# Tuning a nanobody against an HTH cro/C1-type protein

The target was an HTH cro/C1-type domain-containing protein from Rhizobiaceae.

Target sequence: MEKDPSAALIVGQSLRDHLHASGLSTEQLATRLGIKQGAKMMNLITGRHYFPPDLIEAAVEALGIEPNHFTRAVLRQFFSEEAVDYMCKALSNGPPDTPDELADR

Starting nanobody, numbered sequentially along the chain: QVQLQESGGGLVQAGGSLRLSCKASGITVSESFMTWYRQAPGKERELVALILMENLKRTVDSVKGRFTISRDNVQNTVYLEMNNLKPEDTAVYYCNAFDPKTLKHYWGQGTQVTVSS

In silico complex, binder last:
Amino acid sequence: MEKDPSAALIVGQSLRDHLHASGLSTEQLATRLGIKQGAKMMNLITGRHYFPPDLIEAAVEALGIEPNHFTRAVLRQFFSEEAVDYMCKALSNGPPDTPDELADR
Amino acid sequence: QVQLQESGGGLVQAGGSLRLSCKASGITVSESFMTWYRQAPGKERELVALILMENLKRTVDSVKGRFTISRDNVQNTVYLEMNNLKPEDTAVYYCNAFDPKTLKHYWGQGTQVTVSS
């Protein structure tokens, strides 16, 4: 698992765009996410820190974010595009197709 | 080599409970996408629940509130706690592990769950 700082910037931008659209303050969002320290909230919305996947549901609910796209963006901070695509397909359609040439052979 | 071994299935009355286990070797459950599937007679295999990372869990609507997926990283084991079981939950339950680094996935042998009315 290899962290990707550019993906964290993308999540931060999404949070900022949705804050602007929603009219919530950063402090109101922090409260809804259970984040007590404003500096921690600022690090997430600027993309300096990785957004915790545990907080996806709360952020989606607080900001009205489309959940599939946001979940993908958050997971891309930690997993390759291919792995995230596989997981998202499994969530949508049941048993996933496997790219067998990458199998243990 | 990767092996997944399911256990905990059986025959149970409607309204009853079962806890399925999936013990993994050759793969680390905390670093994998771990999923429970089920297949009822004459039906296609369907996703039931998944868990990945520390606490990202999902369950399908038909079992939401009744089934809970969990993980023990020390024992390298994934669980499916099934409560308020119904005859329509009768199926073979399969554990699946997906390794996001290699894009390989692995299946257990399945464990039969039978819910009598």

All structures and binding effects described here were computed, not measured.

## The CDR2 and CDR3 loops

The first design swapped M to L at position 53, F to I at 98 and L to I at 103, and predicted binding was reduced. In the starting nanobody, M53 in CDR2 lay against the target's P53, F78 and F79. In CDR3, F98 covered target A83 and Y86, and L103 met E82 and A83. The new side chains were all still hydrophobic, yet the variant could not be placed reliably on the target, and no single swap could be blamed.

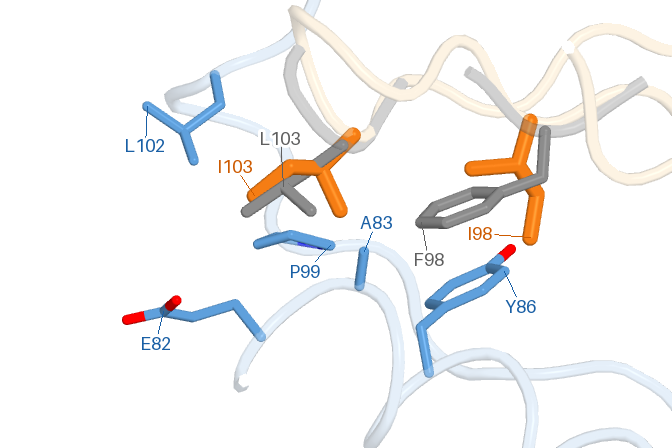
L103I and F98I overlaid on the earlier pose, with old side chains in gray, new ones in orange and target residues, including E82, A83 and Y86, in blue. The close-ups each come from a single predicted structure, whose polar contacts are dashed; some don't hold up in repeat predictions, and the text doesn't count them.

Swapping N to K at position 55 raised predicted affinity. The asparagine had only grazed the target's D54, whereas the longer, positively charged lysine rested against it and formed a salt bridge, the likely source of the gain. Elsewhere, the binder's F98 picked up target M87, while its L47 left A90 and its H105 lost a hydrogen bond to Y86. This design became the current lead.

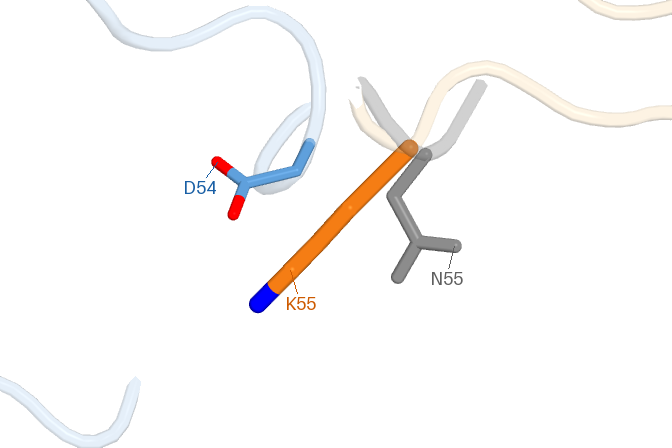
N55K beside the target's D54.

Next came L to M at position 50, L to R at 52 and H to Y at 105, a combination that scored far below the current lead. The binder's L50 had touched target L91, L52 had sat against F79 and M87, and H105 had met Y86 and D100. No dependable pose emerged. Placing a charged arginine against two nonpolar residues was one plausible cost.

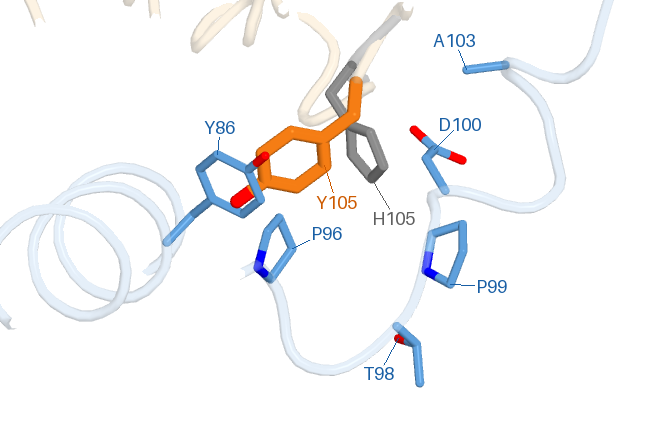
H105Y overlaid on the earlier pose, near target Y86 and D100.

With R to L at position 58 alone, predicted binding fell sharply. This CDR2 arginine had both leaned on the target's L91 and hydrogen-bonded to its backbone. Leucine could offer a greasy surface but no side-chain hydrogen bond, which may explain why the variant found no convincing position.

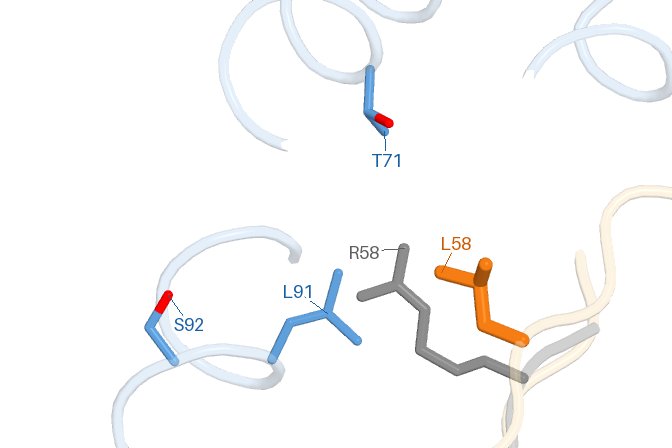
R58L with target T71, L91 and S92.

A design with F to R at position 98, L to K at 103 and Y to D at 106 was predicted to destabilize the complex severely. These CDR3 residues had covered the target's A83, Y86 and M87, its E82 and A83, and its A103, respectively. The pose became uncertain, perhaps because charged groups were expensive to bury on that largely nonpolar surface, even with acidic E82 nearby.

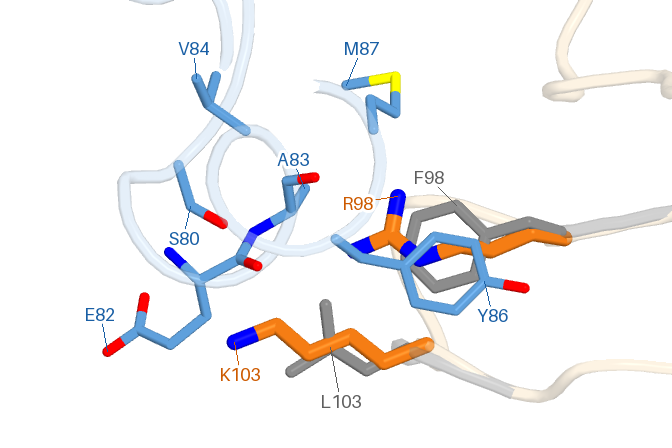
L103K and F98R overlaid on the earlier pose, facing target E82, A83, Y86 and M87.

## Around the target's F79, M87 and L91

Changing L to V at position 52 lowered predicted affinity. Leucine had reached both F79 and M87 on the target, but the shorter valine kept only F79. The nanobody shifted: its F33 traded target Y86 and A90 for F79 and A83, and its L50 gained M87 as F98 lost it. One missing carbon seemed enough to disturb the neighbors' fit.

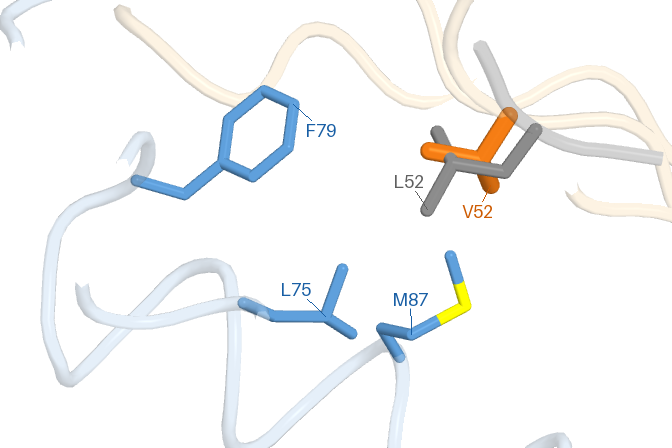
L52V among target L75, F79 and M87.

The same L to V at position 52, joined by F to Y at 98 and L to F at 103, scored far below the current lead. No reliable pose showed what became of their contacts with target F79, E82, A83, Y86 and M87. The drop exceeded that from valine alone, so the CDR3 pair apparently added a cost, though neither swap was isolated.

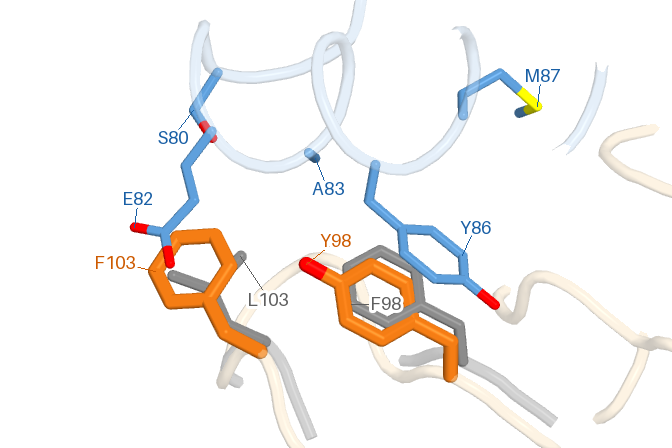
F98Y and L103F near target E82, A83, Y86 and M87.

Predicted binding was greatly reduced by L to K at position 52, K to V at 104 and Y to K at 106. The binder's K104 had made no lasting contact, while Y106 had touched target A103. The model could not settle on a placement. As with arginine earlier, a charge replacing the leucine beside target F79 and M87 was a reasonable suspect.

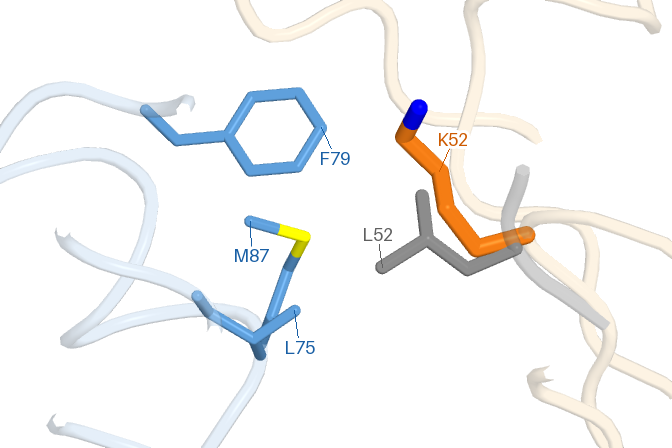
L52K overlaid on the earlier pose, with target L75, F79 and M87.

Another design combined F to V at position 33, R to Y at 58 and F to L at 98, and its predicted affinity was much lower. F33, in CDR1, had spanned the target's Y86, M87 and A90, next to F98. Both rings were now gone, along with the arginine that bonded to the backbone of target L91. Any of these losses could have contributed, and no trustworthy pose remained to inspect.

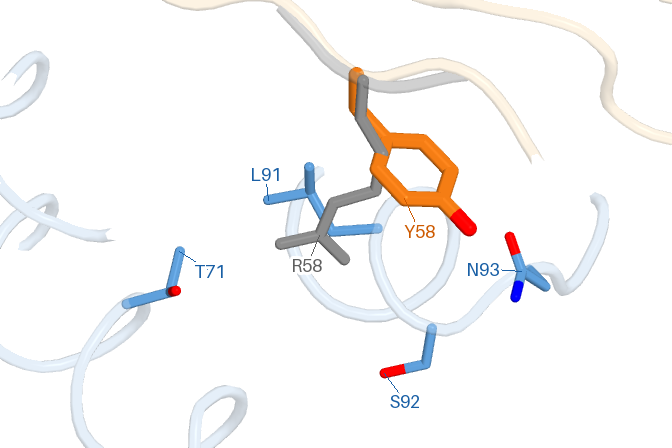
R58Y overlaid on the earlier pose, near target L91, S92 and N93.

## From the target's P53 to its C-terminal tail

Swapping M to Y at position 53, R to K at 58 and H to K at 105 improved predicted binding by a wide margin. The tyrosine kept methionine's contacts with target P53 and F79 but not F78. K58 preserved both the contact and the backbone hydrogen bond with target L91, and added a hydrogen bond to N93. K105 stayed on target Y86 and exchanged a contact with D100 for a salt bridge to D97, a good chemical match for this acidic tail.

The pose also shifted. The binder's E54 and K55 gained backbone hydrogen bonds to target D54, its L50 reached A90, and its L52 moved from F79 and M87 to L75. The added polar links probably helped, but the credit belonged to the set, and all three swaps entered the current lead.

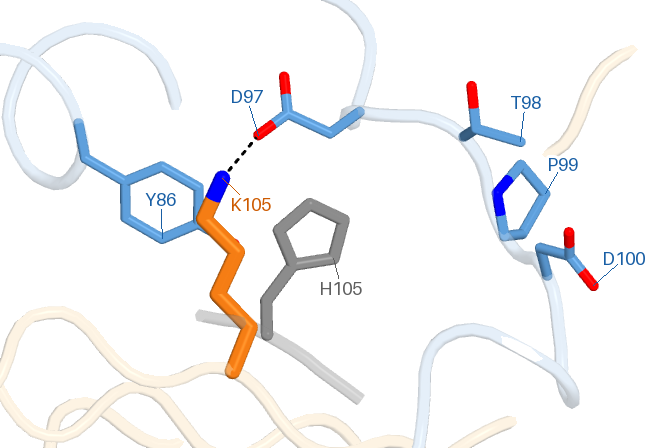
H105K with target Y86, D97 and D100.

Replacing L with I at position 52 was predicted to destabilize the complex strongly. Isoleucine touched the target's M87 instead of L75, and the nanobody moved, losing both new backbone hydrogen bonds to D54. Its F33 also slid from target A90 to F79. Isoleucine matches leucine in size but, like valine, branches close to the backbone, so shape appeared to matter here as well as hydrophobicity.

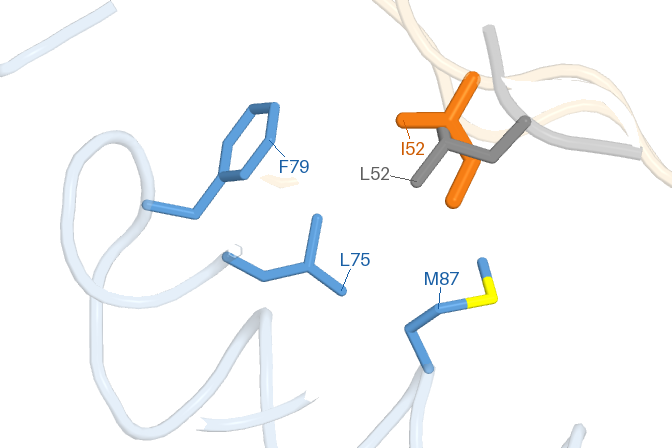
L52I among target L75, F79 and M87.

A design carrying F to L at position 33, K to R at 58 and K to A at 105 scored below the current lead. The leucine retained target Y86 and M87 but no longer reached A90. Arginine kept the backbone bond to L91 and touched N93 without hydrogen-bonding to it. Alanine lost the D97 salt bridge and only brushed Y86 and L102. Each swap gave something up, so the cost may have been shared.

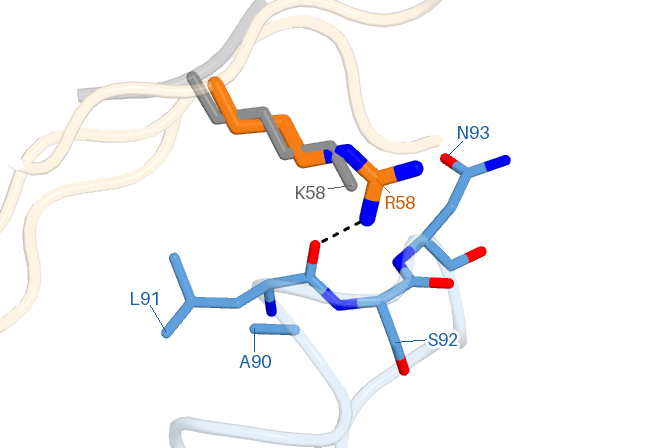
K58R beside target A90, L91, S92 and N93.

## The hydrophobic center and nearby CDR1

With L to I at position 56, F to L at 98 and L to V at 103, predicted affinity was lower. The new isoleucine in CDR2 touched target P53 where leucine had touched L91. Both smaller CDR3 residues kept their partners, although the binder's P100 lost target M87 and its N96 gained a hydrogen bond to Y86. Looser packing was possible, but the contacts gave no clear explanation.

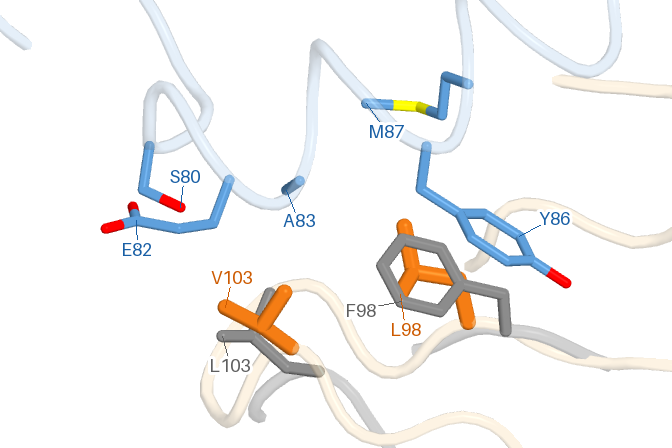
F98L and L103V against target E82, A83, Y86 and M87.

The swaps L to D at position 50, L to F at 56 and K to H at 105 reduced predicted binding steeply. Phenylalanine actually extended leucine's reach, adding the target's I56, T71 and L75 to L91. However, aspartate lost target A90 and put a negative charge against nonpolar L91, while histidine kept Y86 but gave up the D97 salt bridge. Those costs may have outweighed anything the ring offered.

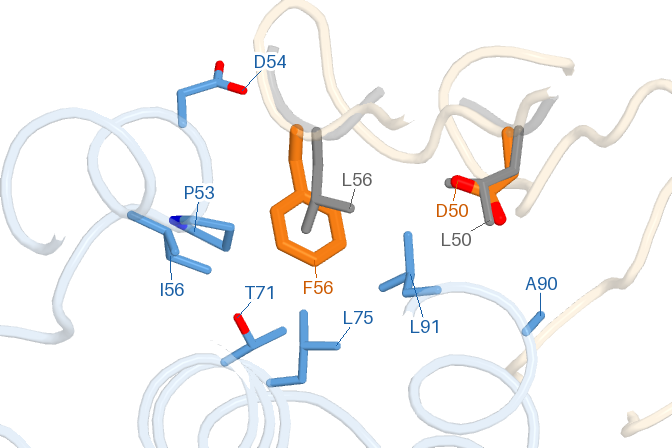
L56F and L50D with target I56, T71, L75, A90 and L91.

Changing S to A at position 32 left predicted binding essentially unchanged. Neither side chain at this CDR1 site held a contact with the target, so the hydroxyl seemed dispensable. The current lead stayed in place.

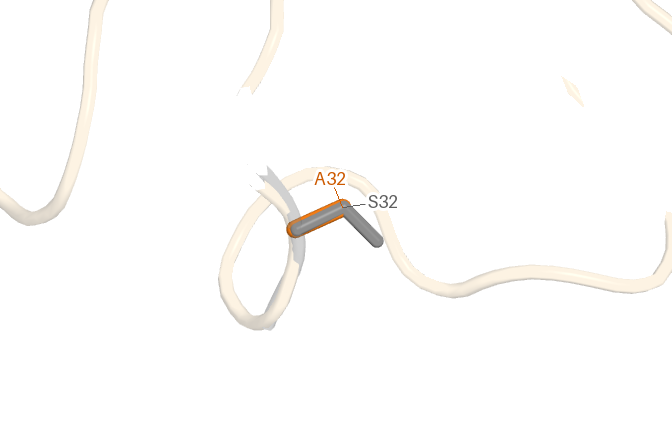
S32A, with no target residue close enough to be drawn.

The single swap F to E at position 98 scored far below the current lead. Phenylalanine had lain across the target's A83, Y86 and M87, and with glutamate no reliable pose was found. Losing the ring while bringing a charge onto this nonpolar helical face was the likely cause.

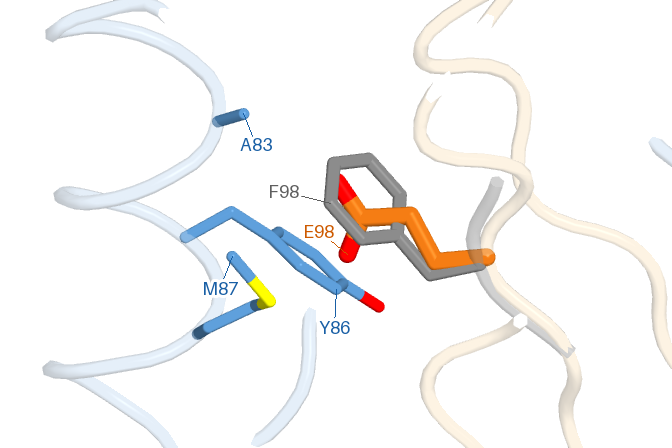
F98E overlaid on the earlier pose, facing target A83, Y86 and M87.

A design with E to D at position 31, S to A at 32 and F to Y at 98 was predicted to stabilize the complex. Neither CDR1 residue made a steady target contact before or after, and tyrosine kept the same partners, target A83, Y86 and M87. The binder's L52 gained target M87 and its L56 gained L75, while its Y53 lost F79 and its Y106 lost R105.

The alanine had been neutral alone, which pointed toward the other swaps or the combination, but the contacts did not settle the cause. Tyrosine had also appeared in an earlier, poorly scoring design, so its effect may have depended on its neighbors. All three swaps were kept.

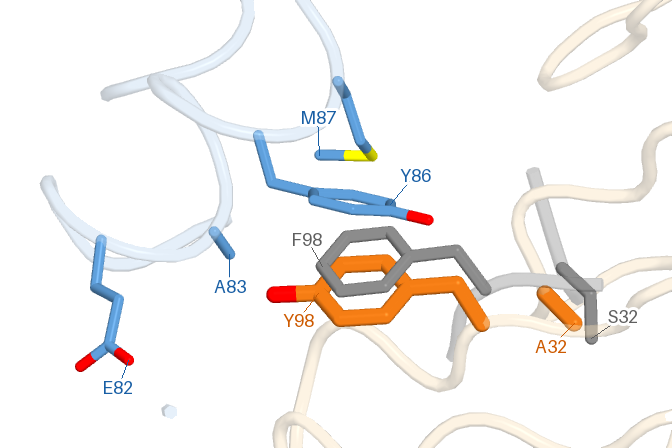
F98Y and S32A, with target E82, A83, Y86 and M87.

## What this target wants from a binder

That last design was the best overall, with a confidently modelled interface and predicted binding far above the start. It carried D31, A32, Y53, K55, K58, Y98 and K105.

Final sequence: QVQLQESGGGLVQAGGSLRLSCKASGITVSDAFMTWYRQAPGKERELVALILYEKLKKTVDSVKGRFTISRDNVQNTVYLEMNNLKPEDTAVYYCNAYDPKTLKKYWGQGTQVTVSS

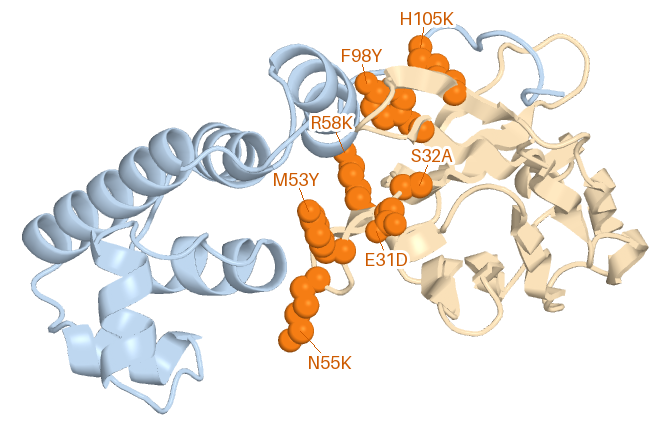
The final complex, with the target in pale blue, the binder in pale orange and side chains that differ from the start as orange spheres.

The predictions favored a hydrophobic center, with aromatic rings at binder positions 33 and 98 covering the target's Y86 and M87. Leucines at 50, 52 and 56 met target L75, M87, A90 and L91, and another at 103 met E82 and A83. Position 52 was especially selective, since even isoleucine and valine lowered predicted affinity.

Around that center, they favored lysine at binder position 55 beside target D54, and a long hydrogen-bond donor at 58, lysine in the best design, reaching the L91 backbone and N93. Tyrosine at 53, against target P53, and lysine at 105, against Y86, belonged to the most improved combination. Their individual value remained uncertain, and the D97 salt bridge was not seen in the final model.

The predictions argued against charges at binder positions 50, 52 and 98, smaller side chains in place of the central rings, and a purely hydrophobic residue at 58. Of these, only glutamate at 98 and leucine at 58 were tested alone, and both sharply reduced predicted binding.